# Tuning a minibinder against a carboxypeptidase regulatory-like domain

The surface this binder covers is a patch of strands edged by loops, with an exposed phenylalanine, small hydrophobic side chains, an arginine and several acidic residues. It belongs to a carboxypeptidase regulatory-like domain-containing protein from a Planctomycetales bacterium. The 94-residue minibinder meets it with five strands and a loop. All structures and binding effects here are computed, not measured.

Target sequence: MNQRAHRAWWCCVVVCLIASACGKAEYGEKGVVVRGRIVQNGEPLPLDRPDVGLGVVELKLIPQGANDPMDFASARGDGKFEFIGEGQGVKPGTYRLAVLHYKSGPGTDELQGKLDETNTQITLTVPADQMGDAYDAGDVELSEHLQ

Starting binder: MVLTLEEALEIAERVAEKYGFKLRALRKYDDEFWRAVFKRGKKRVNISLFQLKDGKGVWATIHVTLNGRSLEAWMIYLEDEEEAEEAFEEAFSQ

The two are predicted to dock like this:
């Protein structure tokens, strides 16, 4: 009886148990999944020892006019990132994008805070007509913002 | 002895449940990079997990927000289950 051997009997019993035992998942608010790729002069930021995986690019999404990030993402050696909010994306609107380059792991941002949440001037406008879908920001070129 | 992504996620889920958080999103991009988002009311814990190679454990980034405001952030290297439990206890206990 504890084994899952008889599918027909199990299906009848499991339907009742699944209905009773299904936990509710709290769905996140609908939004827009924001994708893109971080590049500098057309290439992803270098990471030390990609064979070991010690480096990372950390990303923060800050609503325009706010001081605190509301979402976070990480990029690896290909520079690709995805902001998912609580799973269904972020609200449409204009955001600032912070970029921190931890080339060798924790401790030192190789960008020296120039694109952190205080200083970044990179903006992303998340379109309202992509609610319930995804928006690809394409390549986010850092070189124009690091002068 | 060496922490895997599966072990780190299992510990995060167990600690999250202890403190009343629910898993809202899980992305397993590949064998080496997973993300999980947990929520309790207006609190959110956003975790990125990177499997380190050569038996070196898991690299984690953890962000805690309340109502859209950043409260805490860590980047931490987790070698074993005890370190992972300690880190996630700090993240979820607030």
């Amino acid at each position: 009886m504890n084994q899952r051997a008889h599918r027909a009997w199990w299906c009848c019993v499991v339907v009742c148990l699944i209905a009773s035992a299904c936990g509710k998942a709290e769905y996140g608010e609908k939004g827009v999944v924001v994708r893109g790729r971080i590049v500098q002069n057309g290439e992803p930021l270098p990471l030390d020892r990609p064979d070991v995986g010690l480096g990372v690019v950390e990303l923060k999404l800050i609503p325009q006019g706010a001081n605190d990030p509301m979402d976070f993402a990480s990029a690896r050696g290909d520079g690709k990132f995805e902001f998912i909010g609580e799973g269904q994306g972020v609200k449409p609107g204009t955001y600032r994008l912070a970029v921190l380059h931890y080339k060798s792991g924790p401790g030192t941002d190789e960008l020296q805070g120039k694109l952190d949440e205080t200083n970044t001037q990179i903006t992303l406008t998340v379109p309202a007509d992509q609610m319930g879908d995804a928006y690809d920001a394409g390549d986010v070129e850092l070189s124009e913002h690091l002068q | 002895m060496v922490l895997t992504l599966e072990e780190a996620l299992e510990i995060a889920e167990r600690v999250a449940e202890k403190y009343g958080f629910k898993l809202r999103a899980l992305r397993k991009y590949d064998d080496e990079f997973w993300r999980a988002v947990f929520k309790r009311g207006k609190k959110r814990v956003n975790i990125s997990l990177f499997q380190l190679k050569d038996g070196k454990g898991v690299w984690a980034t953890i962000h805690v927000t309340l109502n859209g405001r950043s409260l805490e952030a860590w980047m931490i290297y987790l070698e074993d289950e005890e370190e992972a439990e300690e880190a996630f206890e700090e993240a979820f206990s607030q």

Each variant is built on, and compared with, the best design so far. Mutations always refer to the binder and are discarded unless stated otherwise.

## Variant 1: N46L, L52W

N46, on strand 3, hydrogen-bonds to target D71, while loop residue L52 rests against target G53 and L54. With leucine and tryptophan in their places, predicted binding is much weaker.

L46 now meets target F72, W52 meets target V52 and L54, and binder S48 loses its hydrogen bond to target S74. The added bulk may disturb how strand 3 sits, though either mutation could be responsible.

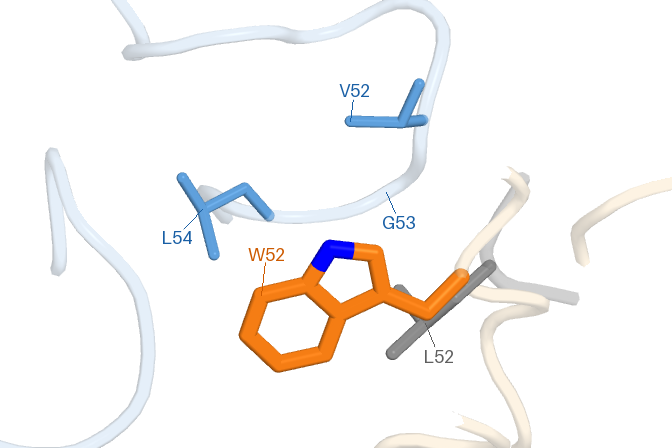
L52W beside target V52, G53 and L54, with the old side chain gray, the new one orange and target residues blue. Dashes in these pictures mark polar contacts in a single prediction; the text goes by what most predictions agree on, which may be fewer bonds.

## Variant 2: Y29S, D30S, F33R, Q51P

On strand 1, Y29 hydrogen-bonds to target E82 and D30 forms a salt bridge with target R76. F33, on strand 2, covers target S74 and R76, and Q51, on strand 3, grazes target V52. The variant scores far below the starting design.

Neither serine holds a contact, R33 engages target S74 but not R76, and the binder shifts. Losing both of these contacts with target R76 probably contributes.

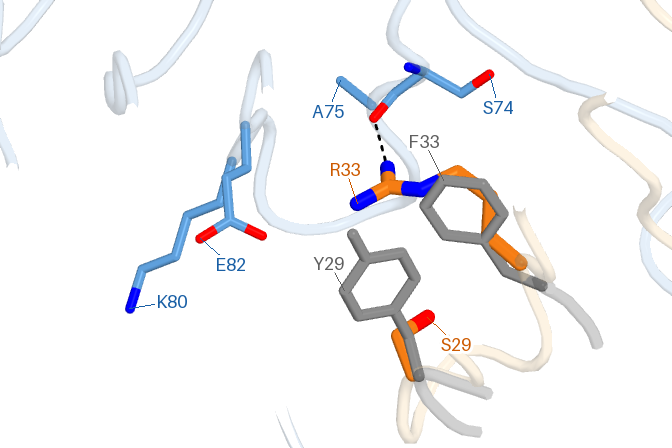
F33R and Y29S near target S74 and E82, with the old binder laid onto the new pose.

## Variant 3: K39R, H63N

K39, on strand 2, pairs with target E86, and H63, on strand 4, lies against target F72. Together the mutations are predicted to stabilize the complex, and both carry forward.

The new residues keep the same partners, and binder V37 also reaches target E86. Arginine's broad charged group may hold that glutamate better, but its effect cannot be separated from the asparagine's.

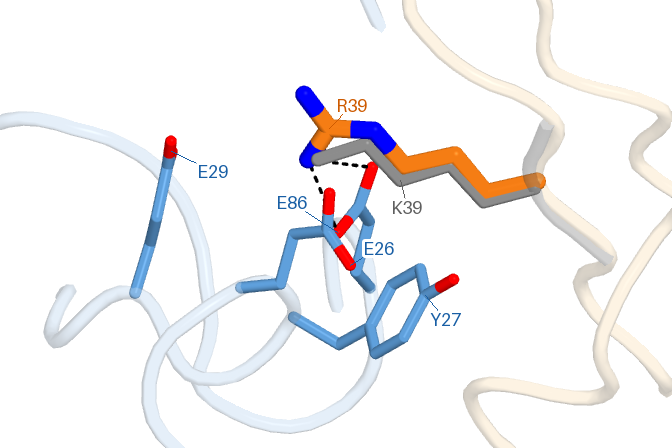
K39R with target E26, Y27, E29 and E86.

## Variant 4: N46F, T65Y, G68L, M75W

N46 contacts target D71 and F72, and T65, on strand 4, also touches that phenylalanine. Loop residue G68 skims target D68 and P69, while M75, on strand 5, sits against target Y102 and P106. Enlarging all four sharply reduces predicted binding.

Y65 and W75 reach additional target residues, but the binder moves, and its R27 and R35 lose hydrogen bonds to the target backbone. The combined bulk probably exceeds the available room.

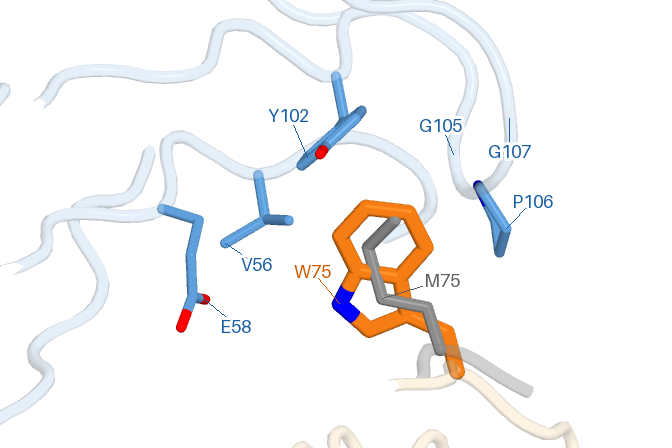
M75W among target V56, Y102, G105 and P106.

## Variant 5: K53Y, T65A

Loop residue K53 leans on target D51, and T65 on target F72. Replacing them is predicted to be very harmful.

Y53 only brushes target P50, A65 has no lasting contact, and binder N46 lets go of target D71 and F72. Alanine may be too short to cover the phenylalanine, although the tyrosine could add to the cost.

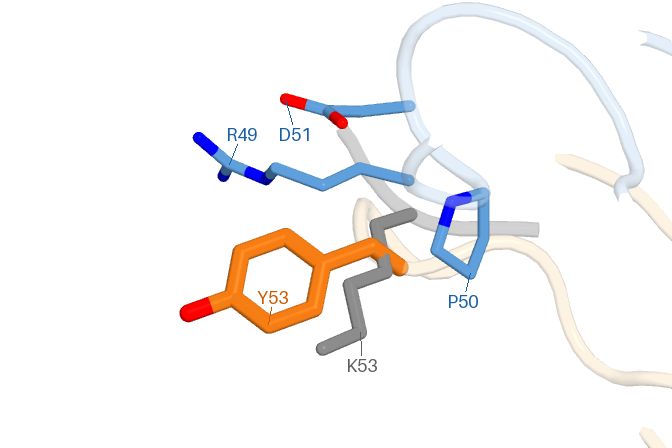
K53Y near target R49, P50 and D51.

## Variant 6: D30N, S48P

D30 pairs with target R76, and S48, on strand 3, hydrogen-bonds to target S74. This variant scores far below the best design so far.

Both interactions disappear, and either loss could matter. Asparagine lacks the charge that attracts arginine, while proline has no hydroxyl and tends to disrupt strands.

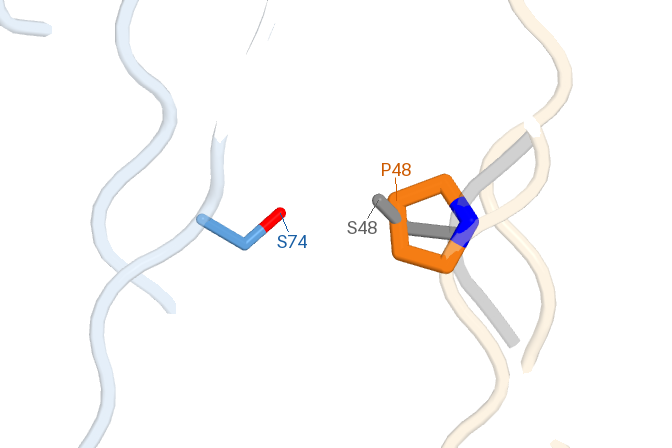
S48P opposite target S74.

## Variant 7: D54I, Y77W

Loop residue D54 sits near the similarly charged target D51, and Y77, on strand 5, touches target L54. Predicted binding is essentially unchanged, so the earlier design stays.

I54 removes the charge repulsion but hardly reaches the target, and W77 adds target P106. These apparent gains may be too peripheral to matter.

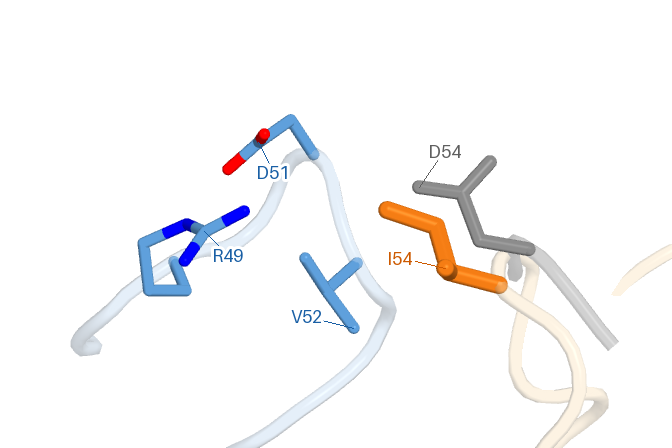
D54I near target R49, D51 and V52.

## Variant 8: R24Y, L52P, N63H, S70N

R24, on strand 1, touches target Y27 and pairs with target E86. L52, N63 and strand 5's S70 meet target L54, F72 and P69, respectively. The set is predicted to destabilize the complex severely.

No reliable binding arrangement emerges, so contacts cannot explain the result. Histidine 63 was accommodated in the starting design, which casts more suspicion on the other mutations.

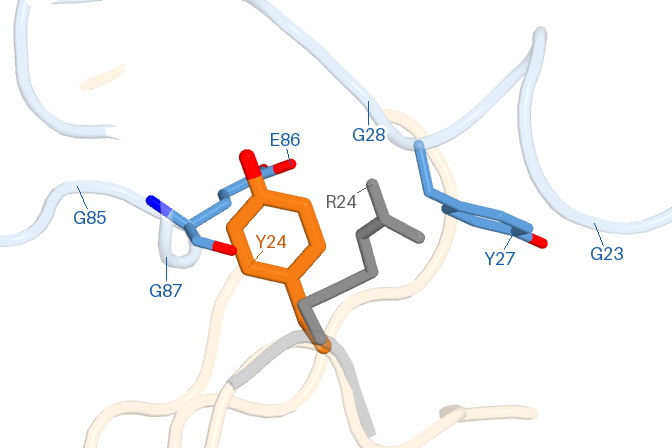
R24Y near target Y27 and E86, with the variant laid onto the earlier design's pose.

## Variant 9: R35W, S48Q

R35, on strand 2, hydrogen-bonds to the backbone of target F72 and E82, and S48 bonds to target S74. Predicted binding becomes far weaker.

Again the binder cannot be placed with confidence. A broad tryptophan or a longer side chain at 48 might crowd the target's strands, but that is conjecture.

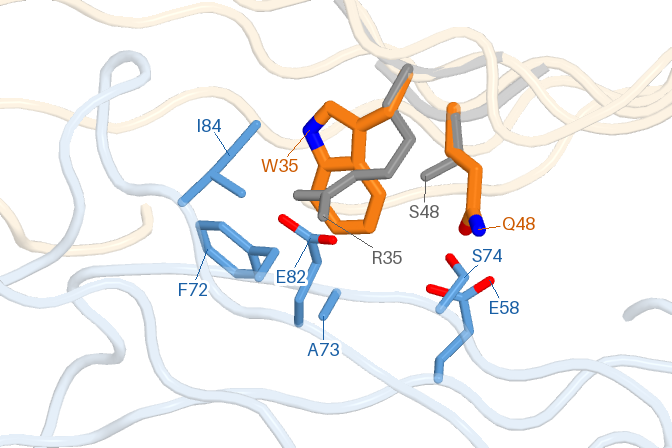
R35W and S48Q, laid onto the earlier design's pose, near target F72, S74 and E82.

## Variant 10: R35H, N46V, S48D, S70L

R35 bonds to the target backbone, N46 contacts target D71 and F72, S48 bonds to target S74, and S70 touches target P69. Predicted binding improves, and all four mutations carry forward.

H35 lies against target I84, V46 against target F72, and D48 preserves the bond to target S74. L70 spans target D68, P69 and F72, with a backbone hydrogen bond to the aspartate. Binder R27 regains its salt bridge with target E82, while binder T61 releases target E58. Compact hydrophobic cover around the phenylalanine plausibly outweighs the lost hydrogen bonds, though no single mutation can be credited.

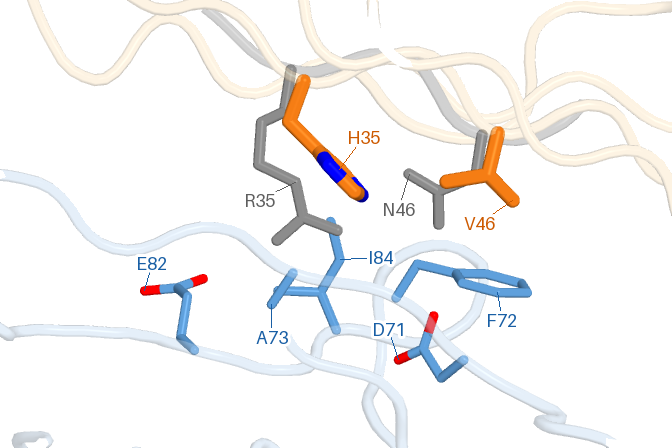
R35H and N46V with target D71, F72, E82 and I84.

## Variant 11: L26M, R27T, E32D, L70M

On strand 1, L26 has no stable partner, whereas R27 pairs with target E82, rests on target I84 and bonds to the backbone of target G87. Loop residue E32 grazes target R76, and L70 covers target D68, P69 and F72. The combination greatly reduces predicted binding.

T27 keeps only target I84, binder M70 loses target D68, and M26 and D32 hold no contacts. Binder D30 also releases target R76. The lost salt bridges are a likely part of the cost.

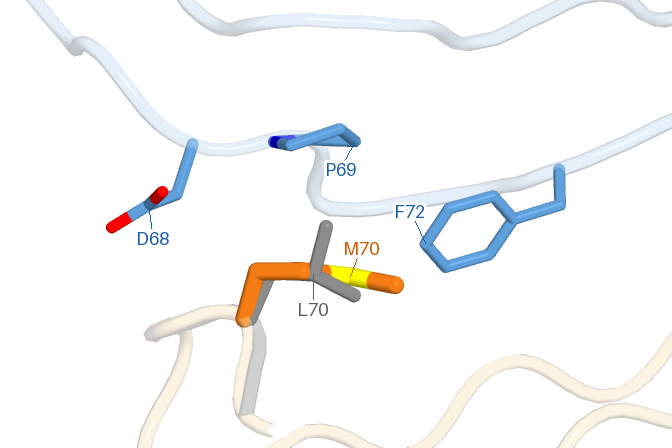
L70M beside target D68, P69 and F72.

## Variant 12: F33D, T65L

F33 covers target S74 and R76, and T65 touches target F72. The variant scores below the best design so far.

L65 adds target M70, but D33 retains only target R76, and binder D30 and D48 lose their polar links to the target. Another aspartate near those two may unsettle them through repulsion.

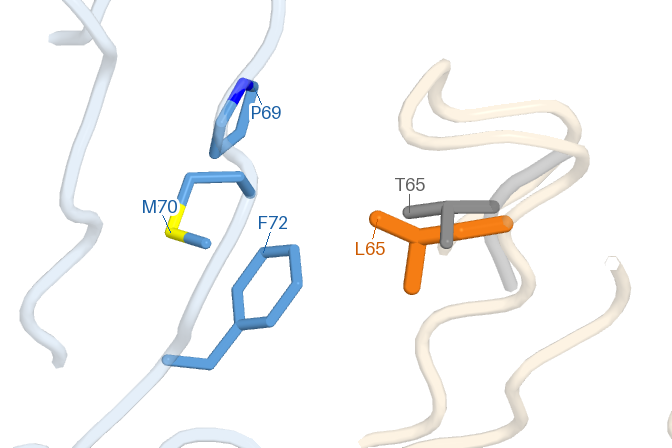
T65L with target P69, M70 and F72.

## Variant 13: R24Q, D30P, L70T, M75E

R24 touches target E86 and D30 pairs with target R76. L70 covers the patch around target P69, and M75 meets target Y102 and P106. These mutations are predicted to be strongly destabilizing.

Q24 and T70 make only glancing contact, P30 forms no salt bridge, and E75 brings negative charge close to target E58. Lost packing and poorer charge matching probably add up.

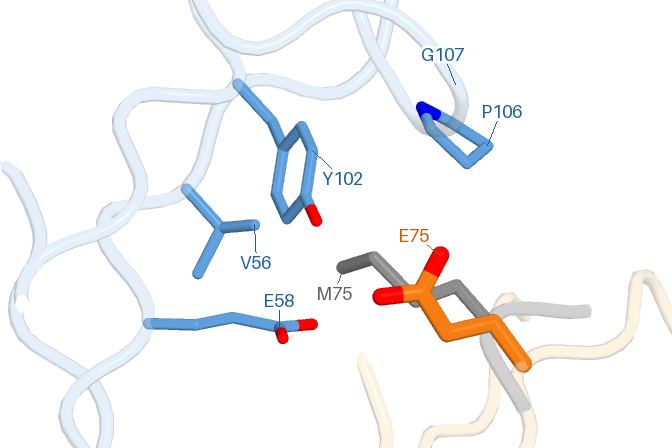
M75E near target E58, Y102 and P106.

## Variant 14: K53G, W59Y

K53 touches target V52 and shares a backbone hydrogen bond with it. W59, on strand 4, covers target V56, G105 and P106. The pair is predicted to be harmless but brings no gain.

G53 loses contact, and Y59 meets target L54 and P106. New links from binder F50 to target L54 and from binder K56 to the backbone of target D51 may compensate.

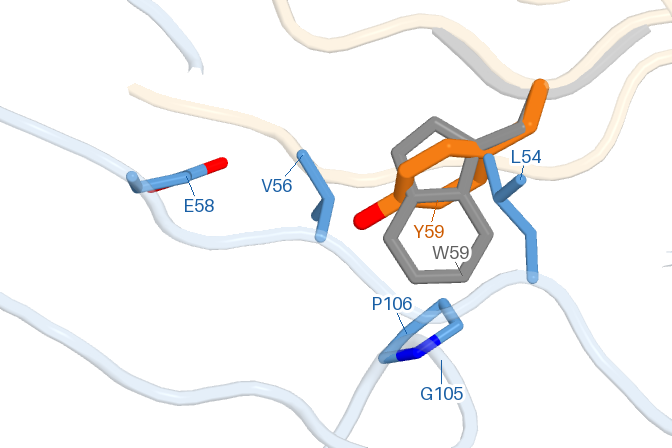
W59Y among target L54, V56, E58 and P106.

## Variant 15: R27K, W59Y

R27 engages target E82, I84 and G87, while W59 lies over target V56, G105 and P106. The variant scores about level with the best design so far, which stays.

K27 keeps the salt bridge and packing without the backbone bond, and Y59 touches target L54, V56 and P106. A long positive side chain at 27 and an aromatic ring at 59 appear sufficient.

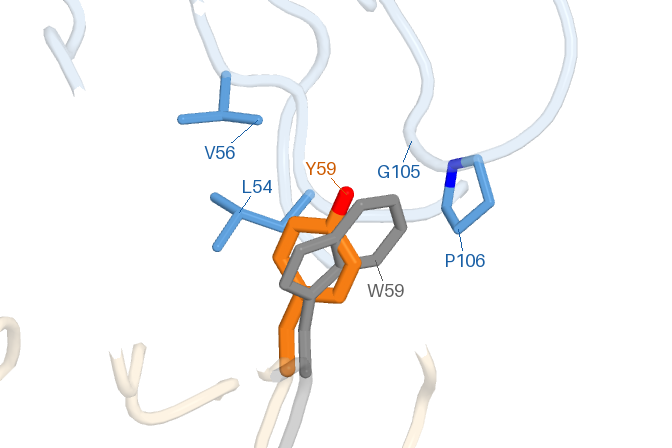
W59Y with target L54, V56, G105 and P106.

## The resulting design

The best design overall is variant 10, which carries R35H, K39R, N46V, S48D, H63N and S70L. It is predicted to bind more strongly than the start, with a confidently modelled interface.

Final binder: MVLTLEEALEIAERVAEKYGFKLRALRKYDDEFWHAVFRRGKKRVVIDLFQLKDGKGVWATINVTLNGRLLEAWMIYLEDEEEAEEAFEEAFSQ

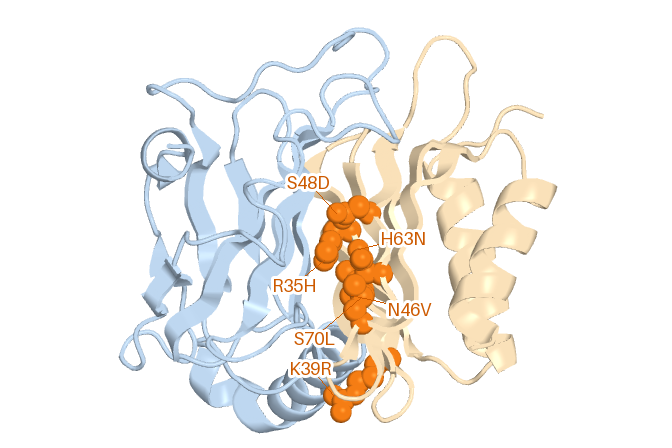
The final complex, with the target pale blue, the binder pale orange and side chains that differ from the start as orange spheres.

## What this target wants

Because every variant combines mutations, preferences at single positions remain inferences. The predictions favor modest side chains around target F72, supplied by binder V46, N63, T65 and L70. They also favor nonpolar cover elsewhere: binder F33 and F50 over target S74 and R76, and M75 with an aromatic residue at 59 against target P106.

Matched charges complete the favored interface. Arginine or lysine at binder 27 faces target E82, binder R39 and R44 face target E86, and binder D30 faces target R76. A short hydrogen-bonding residue at 48 suits target S74, while loop positions 53 and 54 tolerate some change.

The predictions disfavor combinations that strip those salt bridges, put proline in contacting strands, introduce acids at binder 33 or 75, or crowd the interface with large rings at positions such as 35, 46 and 52.